A tryptophan, flanked by a serine and an asparagine, stands out on a binding site built largely from β-strands. It belongs to the target, a cellulose binding domain-containing protein from Nonomuraea, and the binder is an antibody Fv. Every structure and every shift in binding described here is computed rather than measured.

Target sequence: MVQPVTLTNTSGAARTSWTVTFTLPAGHVLTGSWNAAVTVSGQTVTARNLSYNGALGPDASTAFGFQAGRPNGQTTVPSGYTCAN

Starting design: VH: DVQLQESGPSLVKPSQTLSLTCSVTGDSVTSQSWSWIRKFPGNRLEYMGYVDDFGNGAYNPSLKSRISITRDTSKNQYYLDLNSVTTEDTATYYCANYGLVYWGQGTLVTVSA VL: DIVLTQSPATLSVTPGNSVSLSCRASQSLLTILHWYQQKSHESPRLLIKYASTRESGIPSRFRGRGRGTRFRLSINSVETEDFGMYFCQQTKQQFLTFGGGTKLEIK

Predicted complex (target, then binder):
Amino acid sequence: MVQPVTLTNTSGAARTSWTVTFTLPAGHVLTGSWNAAVTVSGQTVTARNLSYNGALGPDASTAFGFQAGRPNGQTTVPSGYTCAN
Amino acid sequence: DVQLQESGPSLVKPSQTLSLTCSVTGDSVTSQSWSWIRKFPGNRLEYMGYVDDFGNGAYNPSLKSRISITRDTSKNQYYLDLNSVTTEDTATYYCANYGLVYWGQGTLVTVSA
Amino acid sequence: DIVLTQSPATLSVTPGNSVSLSCRASQSLLTILHWYQQKSHESPRLLIKYASTRESGIPSRFRGRGRGTRFRLSINSVETEDFGMYFCQQTKQQFLTFGGGTKLEIK
Repeated sequence: MVQPVTLTNTSGAARTSWTVTFTLPAGHVLTGSWNAAVTVSGQTVTARNLSYNGALGPDASTAFGFQAGRPNGQTTVPSGYTCAN
Repeated sequence: DVQLQESGPSLVKPSQTLSLTCSVTGDSVTSQSWSWIRKFPGNRLEYMGYVDDFGNGAYNPSLKSRISITRDTSKNQYYLDLNSVTTEDTATYYCANYGLVYWGQGTLVTVSA
Repeated sequence: DIVLTQSPATLSVTPGNSVSLSCRASQSLLTILHWYQQKSHESPRLLIKYASTRESGIPSRFRGRGRGTRFRLSINSVETEDFGMYFCQQTKQQFLTFGGGTKLEIK
């Protein structure tokens, strides 16, 4: 799935960074992201701002997104290399 | 101090593949998503797509079957391949980070017989 | 896709006067709208991010405002270095889109 995410600074004060945490549905694996630095622990994804999109004035919004999919035989790998015996 | 520089041919014949390189310094090509953008004669800008921090390409649907954006982490470069070009692909091509804060200088590519 | 419509297409101004450029979105962008300047033979330069935040190093005569579907870029007391193309651009969607641009030229 491809999921855009919108964030809005509702704190009433300017912010210089943001962090979003979310949980992937069971069996899903993160396969891509844009506009955020993402880390994964189990099914928990932590998305943090990049150097250029962390500053948000009051009521300002930003966006990032991610792709996630259910693994389908991901251990299958094409092989065509010559073996050194 | 992120810097980007495009390189590649300035002239490509119709039906060939346009291939460009973006060299990135001051940041890792794996640290974020990196984009290709083009500007047509007449000043229209088109966002072409990006390679993400996992190394996967994502492409504007308008180009979907013709475009590939890839990277080489050892050279800290990423690439544009645009297949089956026509004269309508004549444009100035820019590399940039996804957020469009850092831009390369641009390279004019002319598609002509 | 979110379409960005800029007006006017061309704006002629005498240096020292002030101008306002318009960008209209086909869908709400909230504040996720950015402004770029591009002079002849140069790369686009980010001026304003997130509707109203000036990028570092951008003169205070550039001011952005707006929310939702209507956005404006104001340039107070236009200087000769300000002539060129101005584009609005959105990052709310996965694939970014640009307005058609406004050419700011000397009157």

Binder residues carry H: or L: for the heavy or light chain, and target residues have no prefix. Numbering runs sequentially along each chain, following no antibody scheme. Each variant is made from, and compared with, the parent sequence, meaning the best design so far.

## Variant 1: CDR-H1 and CDR-L1

What does H:Ser33→Asn/L:Thr31→Phe do? Predicted binding is far weaker. In the parent sequence, H:Ser33 and L:Thr31 hydrogen-bond to the target backbone at Ser33 and Ser61, respectively. The variant cannot be placed reliably. Larger side chains may not fit so close to the strands, but neither change is isolated.

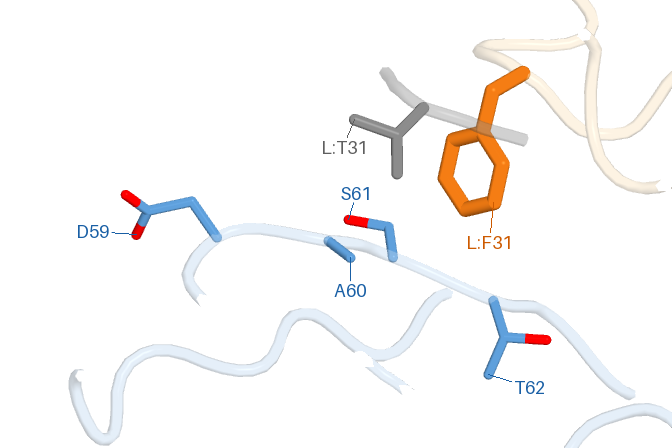
L:Thr31→Phe, with the old side chain gray, the new one orange, and target residues Asp59, Ala60, Ser61 and Thr62 blue. Here and below, any dashes link polar atoms that lie close in one sampled model; the discussion ignores those that don't recur across predictions.

## Variant 2: CDR-L3

How does L:Gln94→Arg fare? The modelled interface improves, and the change is kept. Arginine preserves glutamine's packing against Trp34 and also reaches Val2, so its extra length probably covers more nonpolar surface.

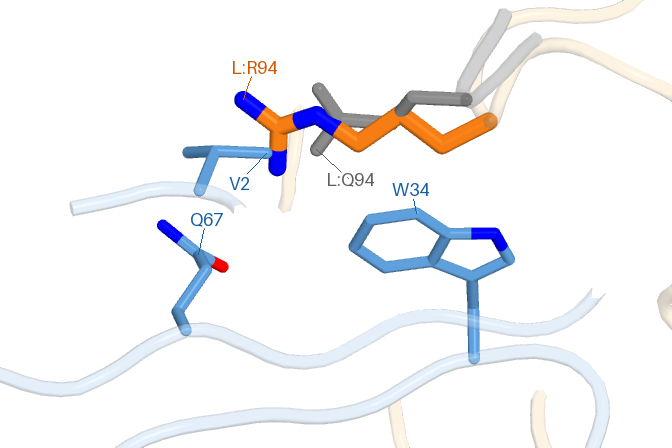
L:Gln94→Arg beside Val2, Trp34 and Gln67.

## Variant 3: CDR-H3

What follows from H:Tyr98→Ile? It is predicted to diminish binding greatly. Tyrosine lies against Trp34 and Asn35, whereas isoleucine meets Tyr52 instead, and the hydrogen bond from the H:Gly99 backbone to Tyr52 disappears. A short, branched side chain seems a poor substitute for the broad ring.

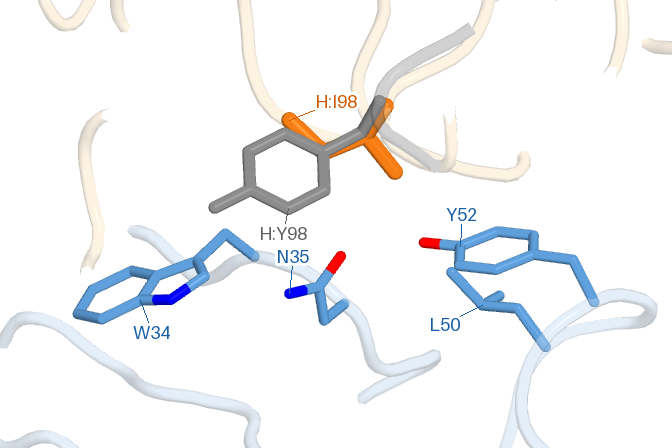
H:Tyr98→Ile with Trp34, Asn35 and Tyr52.

## Variant 4: CDR-H2 and CDR-L3

What about H:Asp52→Asn/L:Thr91→Asp? Predicted binding is stronger, and both changes join the parent sequence. H:Asn52 trades aspartate's hydrogen bond to the Ser33 backbone for one to the Thr31 backbone and rests on Gly32, while H:Asp53 takes over the Ser33 backbone bond and packs there. L:Thr91 only grazes Ala63, but L:Asp91 hydrogen-bonds to Asn35. Better pairing of donors and acceptors is a plausible cause, though the credit cannot be divided.

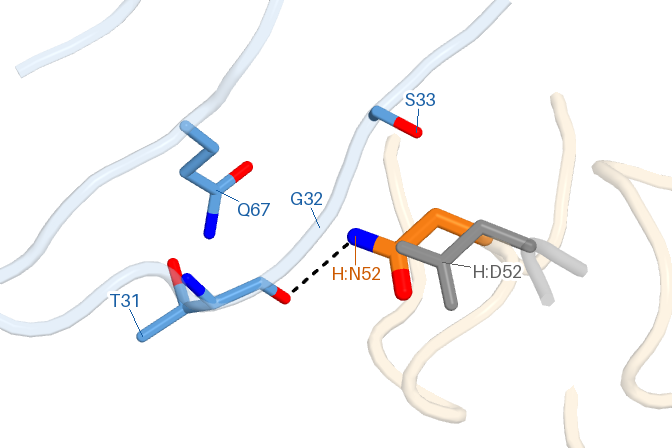
H:Asp52→Asn near Thr31, Gly32 and Ser33.

## Variant 5: CDR-H2

How does H:Asn52→Tyr compare? It is predicted to be severely deleterious, and no dependable pose emerges. Asparagine sits close against Thr31 and Gly32, where an aromatic ring probably lacks room.

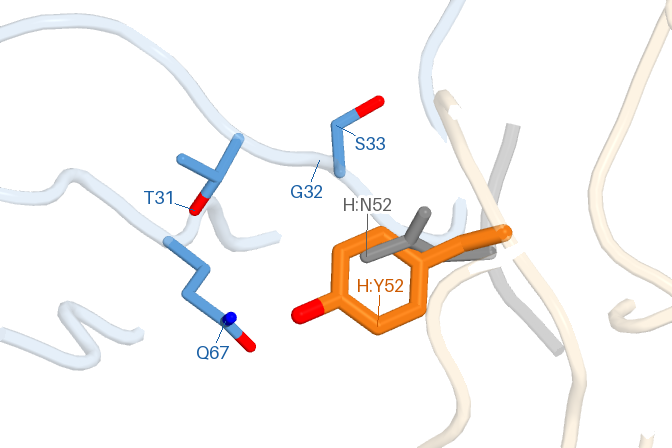
H:Asn52→Tyr laid onto the parent's pose, by Thr31, Gly32 and Ser33.

## Variant 6: CDR-H1, CDR-H2 and CDR-L1

What happens with H:Gln32→Ile/H:Asn52→His/L:Ile32→Asn? Predicted binding is much weaker. The replaced residues contact Leu50, Thr31–Gly32 and Ser61–Ala63, respectively. With three patches altered and no trustworthy pose, the cause remains open.

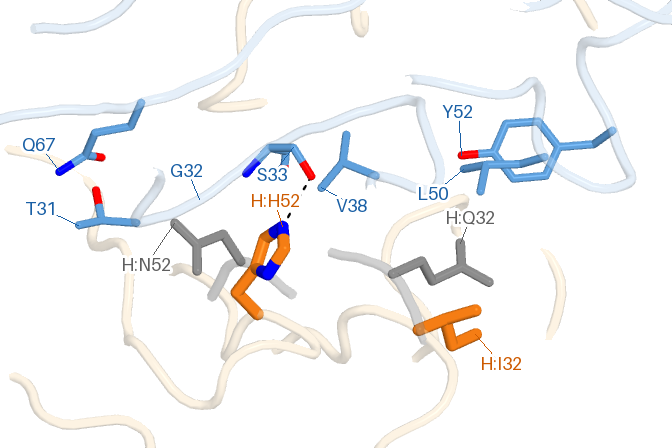
H:Asn52→His and H:Gln32→Ile with Thr31, Gly32 and Leu50.

## Variant 7: CDR-L1

What is the effect of L:Thr31→Leu? The modelled interface deteriorates. Threonine packs against Ala60 and hydrogen-bonds to the Ser61 backbone, while leucine, lacking a hydroxyl, merely brushes Asp59 and Ala60. A new bond from H:Asn52 to Gln67 apparently fails to compensate.

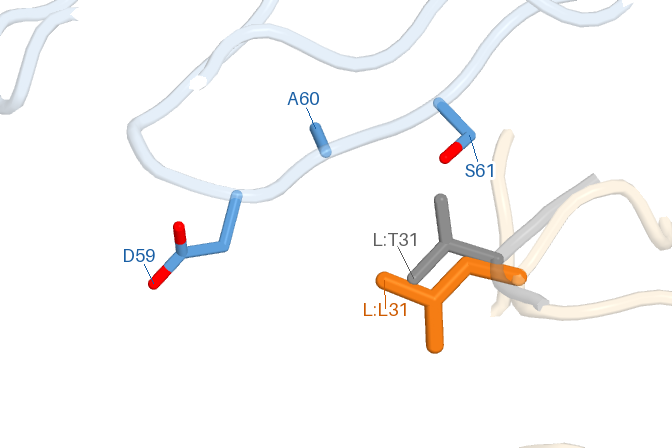
L:Thr31→Leu beside Asp59, Ala60 and Ser61.

## Variant 8: CDR-H1 and CDR-H3

Where does H:Gln32→Arg/H:Gly99→Ser lead? The pair is predicted to diminish binding sharply, leaving the pose uncertain. In the parent sequence, H:Gln32 rests on Leu50 and H:Gly99 skims Asn35 and Tyr52. Either a charge beside leucine or the loss of glycine's compactness and flexibility could be responsible.

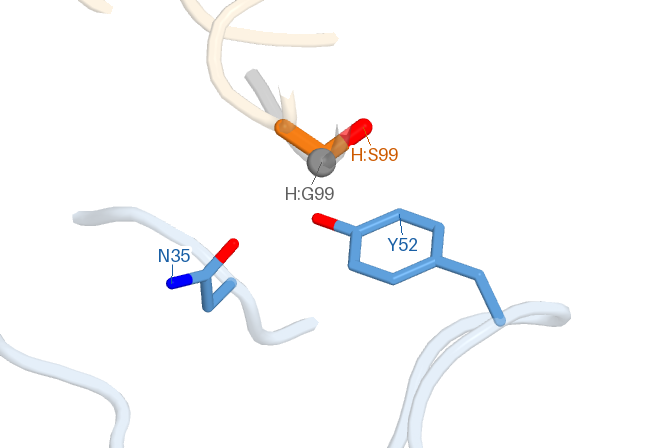
H:Gly99→Ser near Asn35 and Tyr52.

## Variant 9: CDR-H2, light framework and CDR-L3

How does H:Asn52→Arg/L:Lys49→Glu/L:Lys92→Arg perform? Predicted binding is far weaker, with no reliable placement. Both lysines make only marginal contact, L:Lys49 with Tyr52 and L:Lys92 with Thr6 and Ala63. Crowding by H:Arg52 would echo variant 5, but is not tested alone.

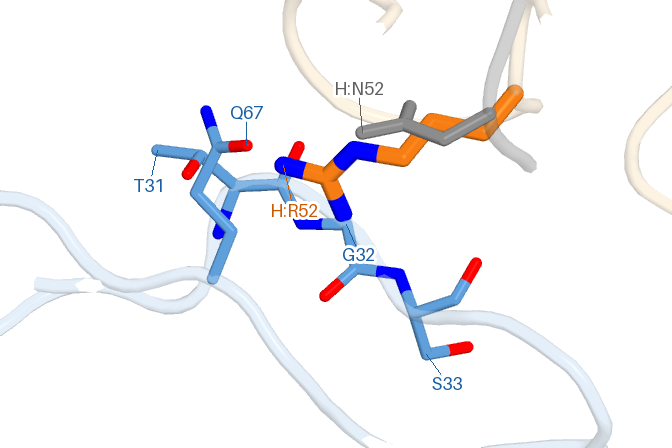
H:Asn52→Arg laid onto the parent's pose, near Thr31, Gly32 and Gln67.

## Variant 10: CDR-H2 and CDR-H3

What comes of H:Phe54→Tyr/H:Asn97→Ser? The modelled interface deteriorates markedly. H:Tyr54 keeps phenylalanine's contacts with Leu30, Thr31 and Gly32 but loses Val38, and H:Ser97 gives up a faint contact with Tyr52. The ring's added hydroxyl may suit this nonpolar patch poorly, although either change could matter.

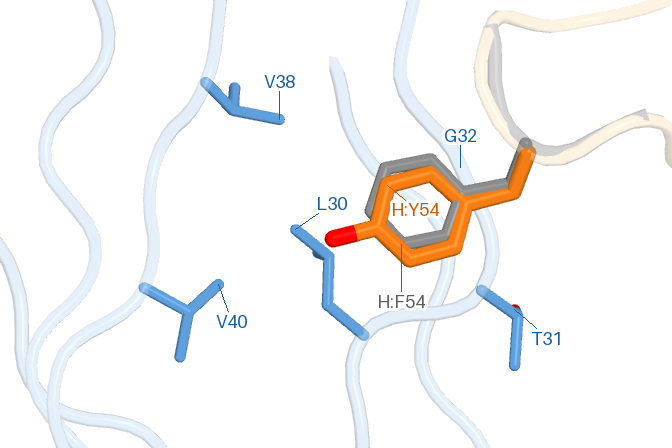
H:Phe54→Tyr with Leu30, Thr31, Gly32 and Val38.

## Variant 11: CDR-H2 and CDR-H3

And H:Phe54→Trp/H:Gly99→Val? This is predicted to be strongly deleterious, and no convincing complex forms. Both changes add bulk, so tryptophan may overfill the patch at Leu30 and Val38, or valine may crowd Asn35 and Tyr52.

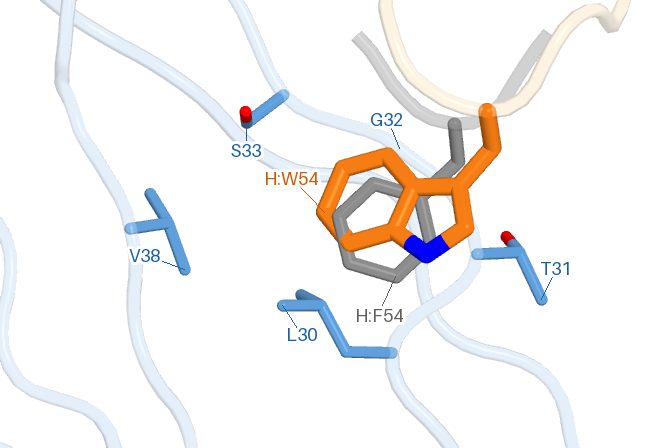
H:Phe54→Trp beside Leu30, Gly32 and Val38.

## Variant 12: CDR-H1

What does H:Ser33→Asp bring? Much weaker binding is predicted, without a dependable pose. Serine's small hydroxyl bonds to the target's Ser33 backbone. Aspartate is larger, charged and unable to donate a side-chain hydrogen bond, any of which could spoil that close approach.

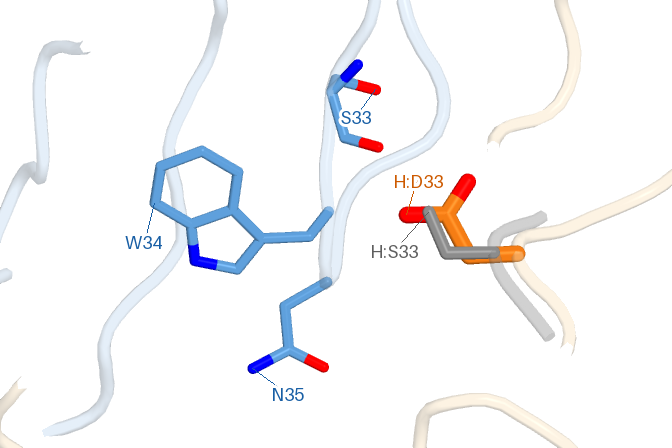
H:Ser33→Asp laid onto the parent's pose, by Ser33, Trp34 and Asn35.

## Variant 13: CDR-H2 and CDR-H3

How does H:Asp53→Tyr/H:Tyr98→Ile turn out? It is predicted to diminish binding drastically, and the pose is unresolved. The replaced H:Asp53 bonds to both the backbone and side chain of Ser33. However, H:Tyr98→Ile is already costly alone, so the effect of losing the aspartate is unknown.

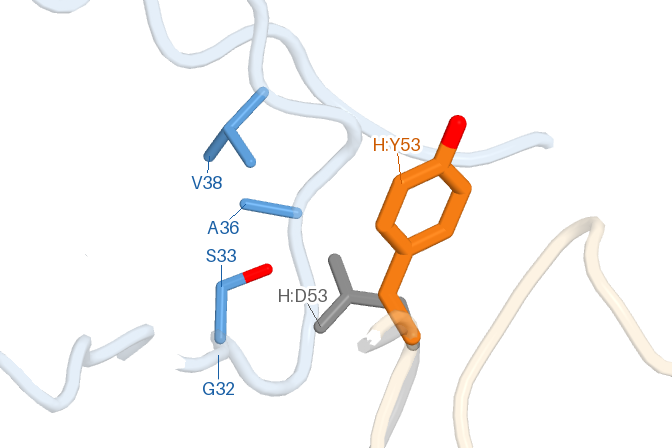
H:Asp53→Tyr laid onto the parent's pose, near Ser33, Ala36 and Val38.

## Variant 14: CDR-H3 and CDR-L3

What results from H:Tyr102→Lys/L:Lys92→Leu/L:Gln93→Lys? The trio is predicted to boost binding and is carried forward. H:Lys102 loses tyrosine's slight contact with Ser51, L:Leu92 grazes Thr6 and Ala63 just as lysine does, and neither L:Gln93 nor L:Lys93 engages the target steadily. H:Asn52 gains a hydrogen bond to Gln67, but that also appears in variant 7, so the contacts do not clearly explain the gain.

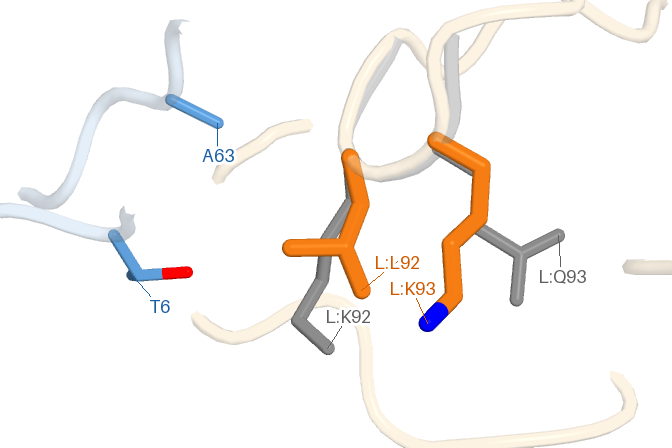
L:Lys92→Leu and L:Gln93→Lys with Thr6 and Ala63.

## Variant 15: CDR-L1

What does L:Ile32→His do? The modelled interface deteriorates severely. Histidine still covers Ser61, Thr62 and Ala63, but L:Leu30 leaves Ser61, and L:Thr31 loses both its Ala60 packing and its Ser61 backbone bond. The polar ring seems to keep its own contacts at its neighbours' expense.

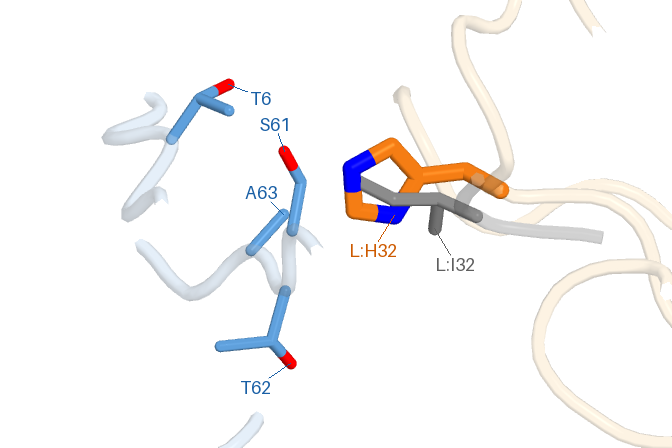
L:Ile32→His beside Ser61, Thr62 and Ala63.

## Variant 16: CDR-H2, CDR-H3 and CDR-L1

How does H:Tyr50→Phe/H:Tyr98→Asp/L:Leu30→Met fare? Predicted binding is far weaker. Each position keeps its partners and adds more: H:Phe50 reaches Gln67, L:Met30 reaches Thr6, and H:Asp98 meets Tyr52 and bonds to the Asn35 backbone. L:Lys49 also bonds to the Tyr52 backbone.

Meanwhile, H:Ser33 exchanges its bond to the target backbone for packing against Trp34, H:Gln32 leaves Leu50, and L:Thr31 leaves Ala60. These losses, or the cost of burying a charge beside Trp34, may outweigh the additions.

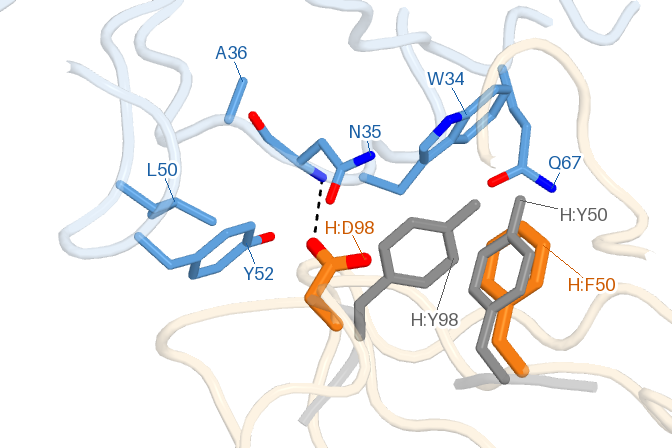
H:Tyr98→Asp and H:Tyr50→Phe with Trp34, Asn35, Tyr52 and Gln67.

## The design and its target

The best design combines the changes of variants 2, 4 and 14. Its interface is modelled with confidence, and its predicted binding is far stronger than the starting design's.

Final design: VH: DVQLQESGPSLVKPSQTLSLTCSVTGDSVTSQSWSWIRKFPGNRLEYMGYVNDFGNGAYNPSLKSRISITRDTSKNQYYLDLNSVTTEDTATYYCANYGLVKWGQGTLVTVSA VL: DIVLTQSPATLSVTPGNSVSLSCRASQSLLTILHWYQQKSHESPRLLIKYASTRESGIPSRFRGRGRGTRFRLSINSVETEDFGMYFCQQDLKRFLTFGGGTKLEIK

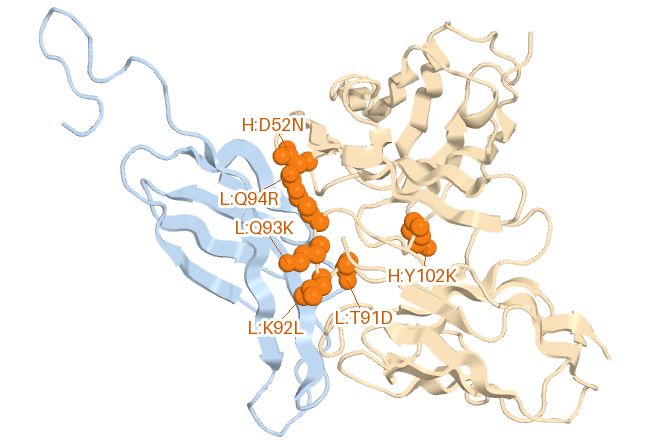
The whole final complex, with the target pale blue, the binder pale orange and side chains that differ from the start as orange spheres.

The predictions favor surrounding Trp34 with broad or long side chains: H:Tyr50, H:Tyr98 and L:Arg94. Along Thr31–Ser33 they favor compact hydrogen-bonding residues, namely H:Ser33, H:Asn52, H:Asp53 and H:Asn56, with nonpolar H:Phe54 over Leu30 and Val38. The Ala60–Ala63 strand is met by the hydroxyls of L:Thr31 and L:Tyr50 and by aliphatic L:Leu30 and L:Ile32, while L:Asp91 pairs with Asn35. Several of these choices rest on modelled contacts or combined changes only.

The single changes give the clearest predicted warnings: avoid a bulky ring in place of H:Asn52, a carboxylate in place of H:Ser33, histidine in place of L:Ile32, and aliphatic replacements for the ring of H:Tyr98 or the hydroxyl of L:Thr31.